A surface made of an exposed strand edge and hydrophobic side chains poses a double chemical problem. Its backbone groups need hydrogen-bond partners once water is displaced, while the nonpolar groups beside them need a close-fitting cover. Here that surface belongs to a putative leucine-rich repeat receptor-like serine/threonine-protein kinase from rosids, and the sequence may represent just one domain.

Target sequence: MREMFLSDTPLTGKIPDFIGNWTKLKRLRIQGNSFEGPIPSTFSQLISMESLRISDLANVSSSLDFIKDMKNLTDLVLRNTLISGSIPSYIEEYRSLETLDLSFNNITGRIPKALFNMNNLTALFLGNNSFYGPLPEEKK

Starting 66-residue minibinder: MKEYGLNIYLLFLRAKKGKLPEFNEEEVKEIKENSEPIYESKDGSPWYKPKSKEMYEKVLKKVLKL

Backbone model:
């Protein structure tokens, strides 16, 4: 299984943990359903992931820890999913990342300068979070 | 020190060699004209922050296909 799309359904409850056993997944889309969090910890096994899009989770928060080994990501959308914590310092290790959308979450801390110097990143959607402090020091 | 608004429309776009993925030359020109330059990457690529809700929504639909 390389691709799984589950969008715009009336499905509720938890995201099934067993999706994490499909370790060859390169594209996963879970958007427009009525699931609640968390994003299953078994998703850390999806190390071949290239495009991950999850949106519209309720009730239970998640952290970004599960993406730690997804180094092939080109496209990461975690929109309206109750993500908490901060953008990890290892985000710069995602050398293939072109698009990052973390909008509509509870992410805190500063926007890391590293994001603006990544090899392939061209689009950052960070709206409606709890970031604070100045943008990176380009304006010296 | 001025904080850039961390609000609903917080979006940053990087133009590498004058190009943005998903956008043609006319669209790139429109983005540059309706955005604030906020950062320059080490490779010289400028980053832009759209200034309006309308520009944010146009980019959102094009890039994320929403």
């Amino acid at each position: 299984m390389r691709e799984m799309f589950l969008s715009d359904t009336p499905l509720t409850g938890k995201i099934p943990d067993f999706i994490g056993n499909w370790t060859k997944l390169k594209r996963l889309r879970i958007q427009g359903n009525s699931f609640e969090g968390p994003i299953p910890s078994t998703f850390s096994q999806l190390i071949s992931m290239e495009s991950l899009r999850i949106s519209d989770l309720a009730n239970v928060s998640s952290s970004l820890d599960f993406i730690k080994d997804m180094k092939n990501l080109t496209d990461l959308v975690l929109r309206n999913t109750l993500i908490s914590g901060s953008i990890p310092s290892y985000i710069e290790e995602y050398r293939s990342l072109e698009t990052l959308d973390l909008s509509f979450n509870n992410i805190t801390g500063r926007i890391p300068k590293a994001l603006f110097n990544m090899n392939n990143l061209t689009a950052l959607f960070l709206g409606n979070n709890s970031f604070y402090g100045p943008l990176p020091e380009e304006k010296k | 020190m001025k904080e850039y608004g961390l609000n609903i429309y917080l979006l940053f776009l990087r133009a590498k060699k004058g190009k943005l993925p998903e956008f043609n030359e006319e669209e790139v020109k429109e983005i540059k004209e309706n955005s604030e330059p906020i950062y320059e990457s080490k490779d010289g690529s400028p980053w832009y922050k759209p200034k309006s809700k309308e520009m944010y929504e146009k980019v959102l639909k094009k890039v994320l296909k929403l």

All structures and effects on binding described here are computed, not measured.

In the starting model, the binder's first strand and the loop before it pair with the target backbone between Thr122 and Asn128. Binder Phe12, Tyr39 and Trp47 gather around target Phe116, while the binder's second helix covers target Phe125 and reaches Arg53 and Arg79.

With the first mutation, Y39L, predicted affinity increases. In the binder's second strand, Tyr39 lies against target Lys113, Phe116, Pro136 and Glu138 and hydrogen-bonds to Asn117. Leucine keeps only the Phe116 contact, and binder Arg14 loses a hydrogen bond to target Leu121. A compact nonpolar group may simply fit better here, though the lost contacts do not explain the gain. This variant becomes the best design so far.

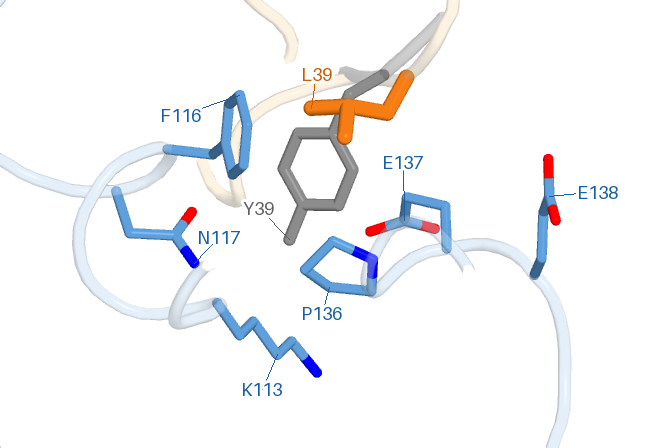
Y39L, with the old side chain in gray, the new one in orange and target residues, including Lys113, Phe116 and Asn117, in blue. Dashes in these pictures mark polar contacts in a single prediction; only those that persist from model to model count as bonds in the text.

R14V+Y56W is predicted to be strongly deleterious. Binder Arg14, in the first strand, hydrogen-bonds to the backbone of target Met118, and binder Tyr56, in the second helix, to target Arg79. Valine has no polar side chain and tryptophan lacks the hydroxyl, but the variant cannot be placed reliably on the target, so its contacts are unknown.

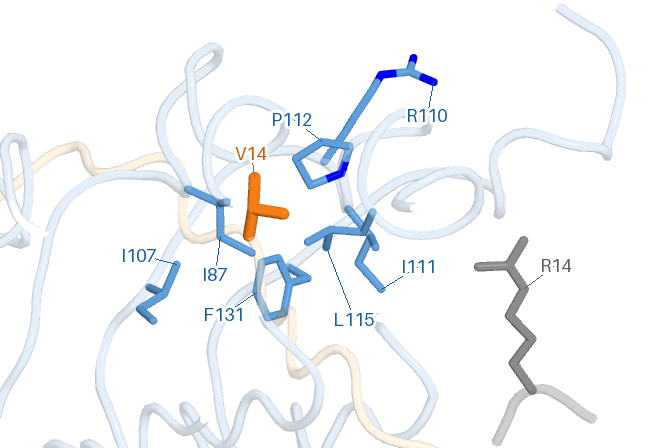
R14V, with the variant laid onto the earlier design's pose, showing target Ile111, Leu115 and Phe131.

R14K alone makes the modelled interface deteriorate sharply. Lysine retains arginine's contacts with target Met118 and Thr122, while binder Ser41 loses its hydrogen bond to the backbone of target Phe116. That hardly explains so large an effect, but positive charge alone seems insufficient at this position.

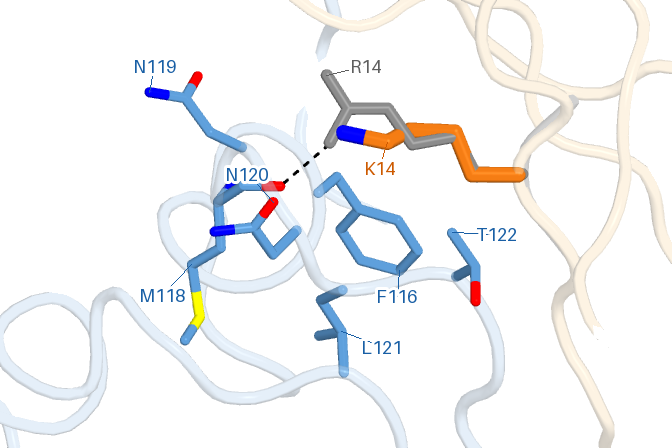
R14K beside target Phe116, Met118 and Thr122.

For L13K, predicted affinity decreases greatly. This first-strand position still touches target Ala123 and gains a hydrogen bond to Thr122. However, binder Ile8, Phe12 and Pro21 lose contact with target Phe104, Ile111 and Thr122, respectively. The new polar bond probably does not repay the looser packing along the interface.

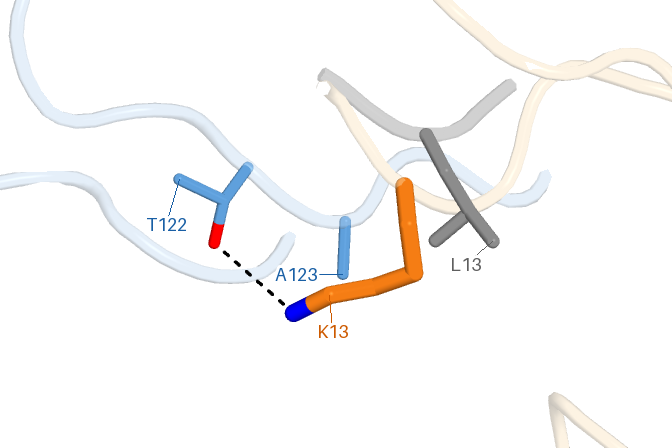
L13K with target Thr122 and Ala123.

The modelled interface deteriorates markedly with G5L+L64G. Binder Gly5, in a loop, makes a backbone hydrogen bond to target Asn129, whereas leucine only grazes Phe131. In the second helix, Leu64 covers target Phe125 and bonds through its backbone to Arg53, and glycine does neither. Binder Tyr4, Asn7 and Ile8 also lose contacts, so the damage could come from either site.

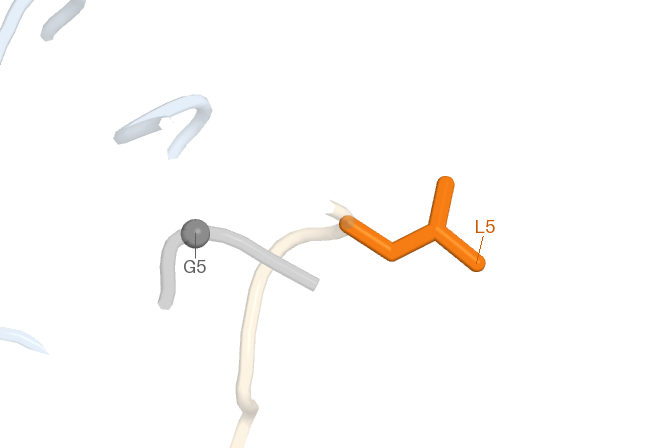
G5L, with the old binder laid onto the new pose and no target residue near enough to draw.

I8E+L11V+L60F+L66E is predicted to be beneficial. Binder Glu8 keeps the loop's contacts with target Phe104 and Asn128, and Val11 stays on target Phe125. In the second helix, Phe60 retains Phe125 and also reaches target Arg79, while neighbouring Val59 joins the cover over Phe125. The binder's terminal Glu66 just brushes target Arg29. An aromatic ring suits a site between phenylalanine and arginine, but its contribution is not isolated. All four mutations enter the best design so far.

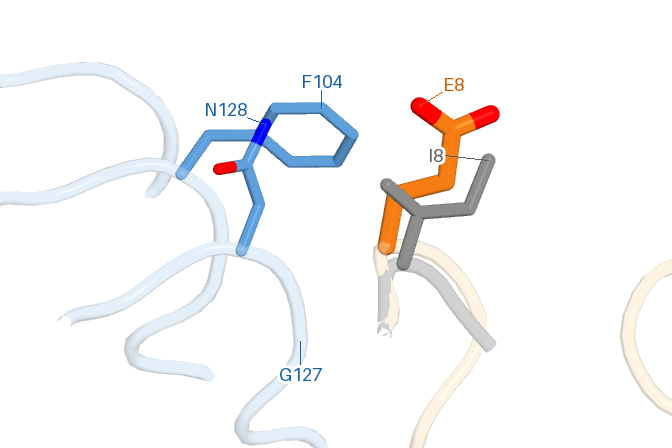
I8E near target Phe104, Gly127 and Asn128.

G5M+L10W+L13H+L64N brings a large decrease in predicted affinity. In the binder loop, Trp10 keeps its backbone pairing and trades packing on target Leu126 for Ile111 and Leu135, while Met5 loses the bond to target Asn129. Binder His13 only skims target Ala123, and Asn64 gains a side-chain bond to target Arg53 but leaves Asp101 and Phe125. The losses may outweigh the new contacts.

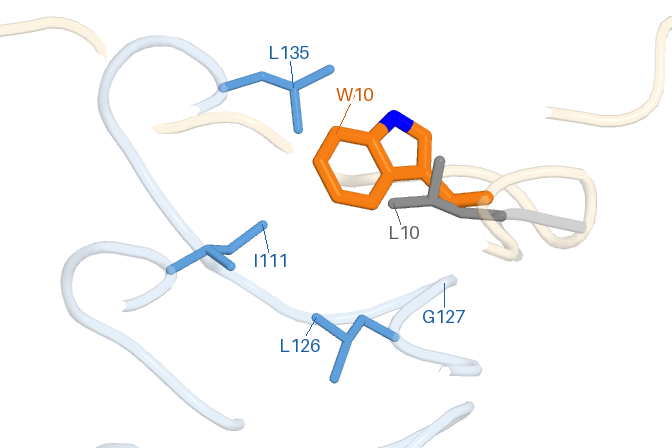
L10W among target Ile111, Leu126, Gly127 and Leu135.

With L13S+P21Y+S41R+W47Y, the modelled interface deteriorates severely. Beforehand, binder Leu13 and Pro21 rest on target Ala123 and Thr122, respectively. Binder Ser41 and Trp47, in the second and third strands, both hydrogen-bond to the backbone of target Phe116, and the tryptophan also covers Phe116, Leu121 and Thr122. No trustworthy arrangement emerges for the variant, leaving the cause unresolved.

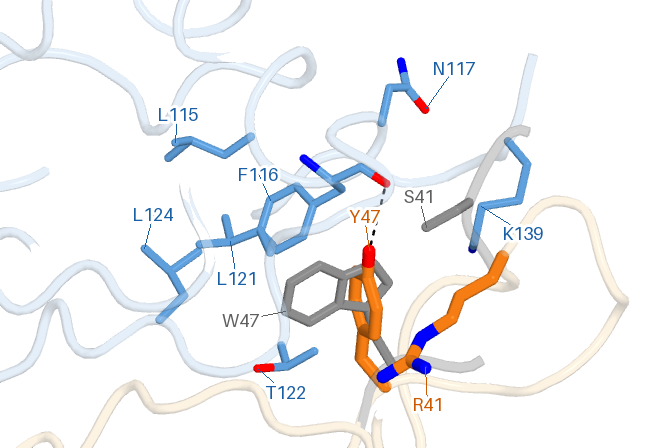
W47Y and S41R with target Phe116, Asn117, Leu121 and Thr122.

E3D is predicted to be neutral. Binder Glu3 sits in a loop with no persistent target contact, and the shorter aspartate merely grazes target Gly133. The same charge at the fringe of the interface plausibly changes little, and the mutation is not kept.

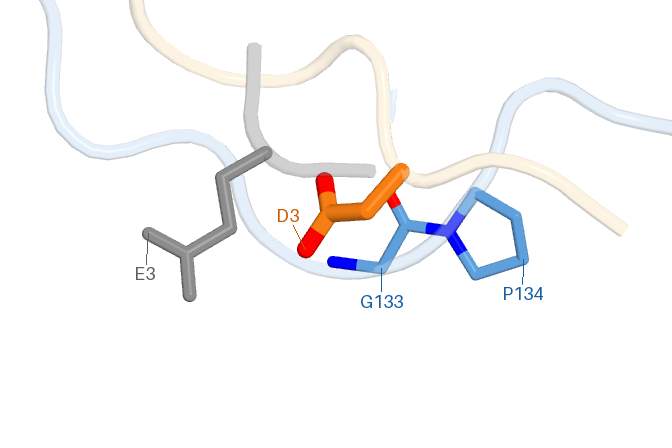
E3D near target Gly133 and Pro134.

L6G+P37K leaves predicted affinity about the same. Binder Leu6 hardly meets target Asn129, whereas glycine at this loop position forms a backbone hydrogen bond with it. Position 37, in the binder's second strand, has no lasting target contact before or after. The added bond brings no evident net benefit, and the best design so far stands.

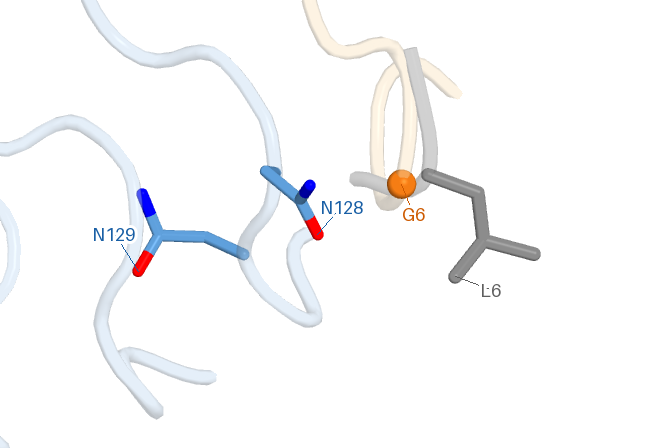
L6G beside target Asn128 and Asn129.

On its own, P37K is also predicted to be neutral. The lysine stays clear of the target. Elsewhere, binder Tyr4 gains contact with target Pro134, binder Glu40 approaches the like-charged target Glu138, and binder Arg14 loses a bond to target Asn119. These shifts may cancel, and the variant is set aside.

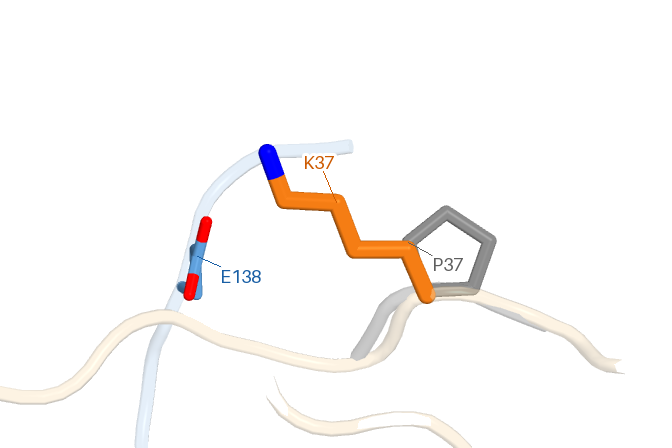
P37K with target Glu138.

Predicted affinity decreases with F12V. From the binder's first strand, Phe12 spans target Phe116, Leu124 and Leu135. Valine preserves the backbone pairing but reaches only Leu124, which suggests that it is too small for this broad hydrophobic patch.

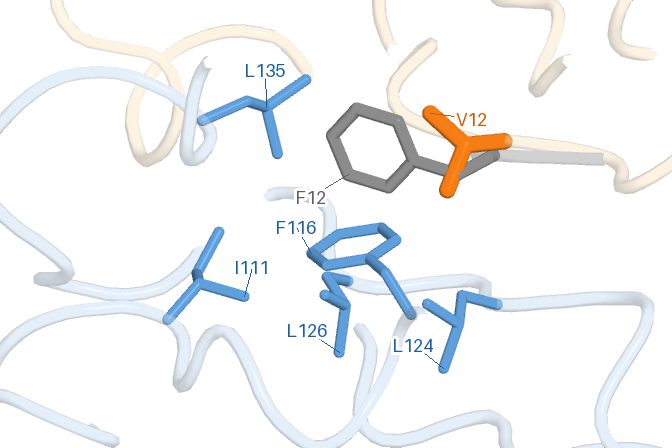
F12V facing target Phe116, Leu124 and Leu135.

E40F is predicted to be deleterious. Binder Glu40, in the second strand, hydrogen-bonds through its backbone to target Glu138, while phenylalanine finds no stable partner. Binder Leu39 also loses Glu138, and Asn7 loses its bond to target Asn128. A side-chain change can apparently disturb contacts made by the backbone.

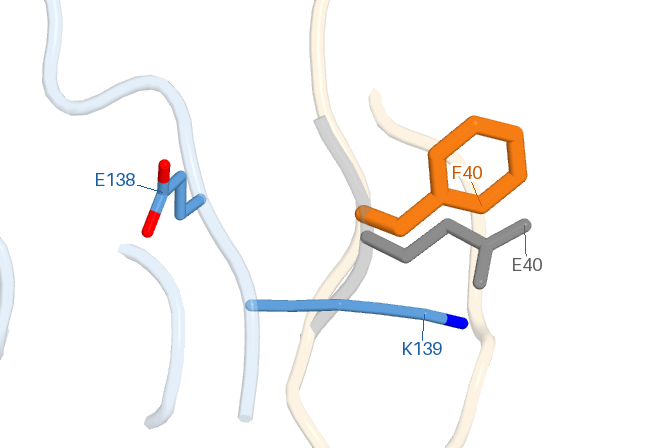
E40F near target Glu138 and Lys139.

The modelled interface deteriorates with Y4Q+N7Q+F12Y+L13V. In the binder loop, Gln4 gives up tyrosine's contact with target Leu135, while Gln7 keeps the backbone bond to Asn128. Binder Tyr12 holds target Phe116 and Leu124 but exchanges Leu135 for Pro136, and Val13 loses target Ala123. Reduced nonpolar cover is a possible cause, though no single mutation can be blamed.

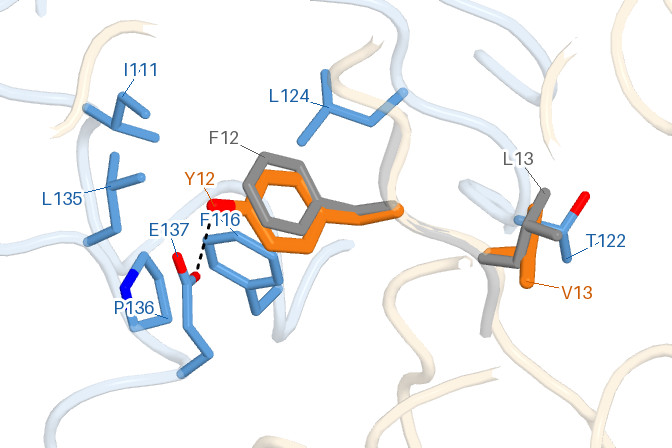
F12Y and L13V with target Phe116, Thr122, Leu124 and Pro136.

L64D causes a steep decrease in predicted affinity. Aspartate forms a salt bridge with target Arg79, but gives up leucine's packing against target Asp101 and Phe125 and its backbone bond to Arg53. The glycine and asparagine variants also lose Phe125 from this position, so nonpolar cover here appears worth more than an added polar interaction.

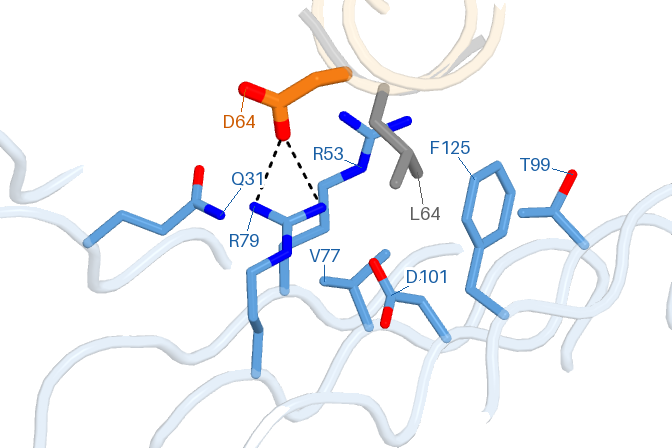
L64D among target Arg53, Arg79, Asp101 and Phe125.

V11Q+K42E is predicted to be highly deleterious. Binder Gln11 still lies on target Phe125, and Glu42, in a binder loop, keeps lysine's packing and backbone bond with target Asn117. The contacts therefore offer no explanation. A polar amide against an aromatic ring, the charge reversal, or both could be responsible.

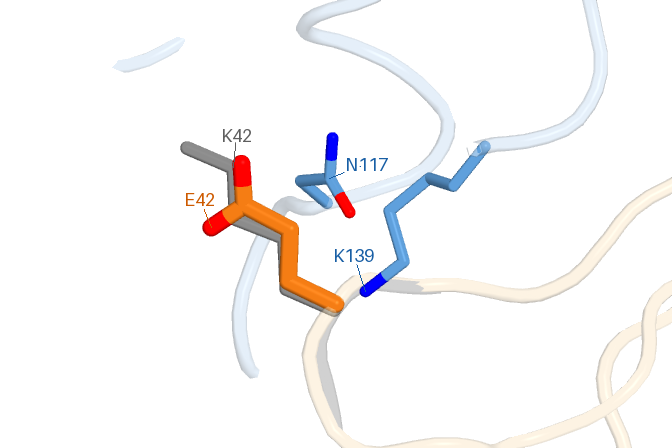
K42E beside target Asn117 and Lys139.

With K42R, predicted affinity is essentially unchanged. Arginine preserves both the positive charge and the contacts with target Asn117, whose hydrogen bond uses the binder backbone. The two basic residues seem interchangeable here, and lysine stays.

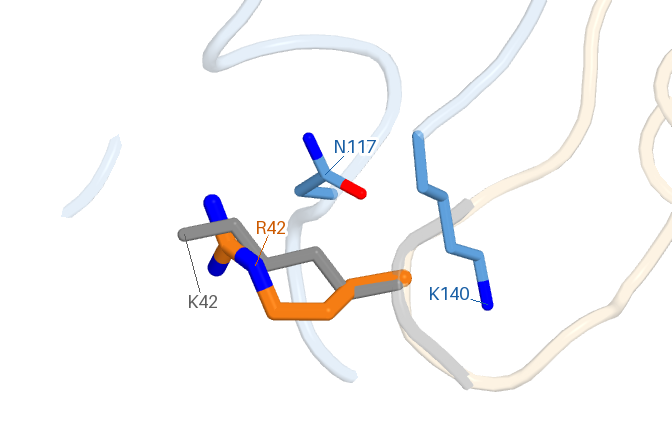
K42R beside target Asn117 and Lys140.

The modelled interface improves with A15I+P37K. Neither position, in the binder's first and second strands, holds a steady target contact before or after. Binder Leu10 even loses a bond to target Gly127, and Leu39 its contact with target Glu138. Since P37K alone is neutral, the gain probably depends on A15I, by itself or with the lysine. An effect on the binder's own fold is conceivable, but the contacts do not show why. Both mutations are kept.

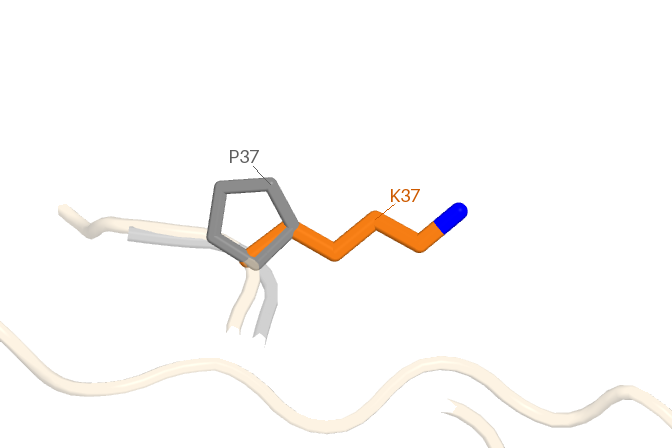
P37K, with no target residue close enough to draw.

This variant is the best overall, carrying I8E+L11V+A15I+P37K+Y39L+L60F+L66E. Its interface is modelled with confidence, and its predicted affinity is far above that of the starting design.

Final sequence: MKEYGLNEYLVFLRIKKGKLPEFNEEEVKEIKENSEKILESKDGSPWYKPKSKEMYEKVFKKVLKE

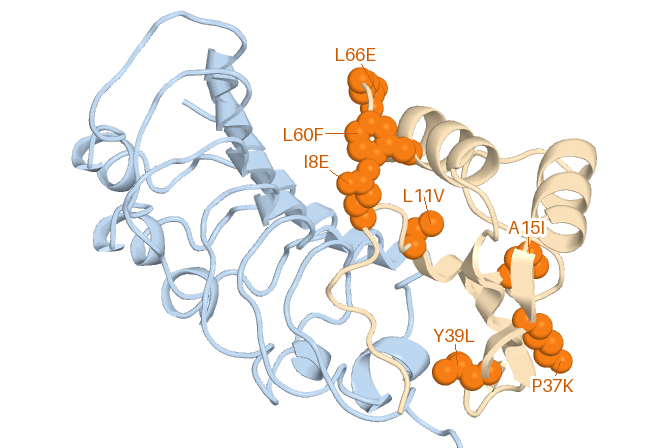
The whole final complex, with the target in pale blue, the binder in pale orange and side chains that differ from the start as orange spheres.

The predictions favor a binder that pairs with the target's strand edge, through the backbone of binder positions 7, 10, 12 and 14, and covers the hydrophobic groups on both sides. Around target Phe116, they favor phenylalanine at binder position 12 and leucine over tyrosine at 39, with Ser41 and Trp47 retained as hydrogen-bond partners for the target backbone. Over target Phe125, the preferred cover is largely nonpolar: binder Val11, Tyr56, Phe60, Val63 and Leu64. Along the binder's first strand, leucine at 13 and arginine at 14 fare best, and isoleucine at 15 appears to help indirectly. Binder positions 3 and 42 tolerate conservative changes. The predictions argue against shrinking binder Phe12, putting lysine at 13 or 14 or phenylalanine at 40, and trading nonpolar packing at 13 or 64 for a new hydrogen bond or salt bridge.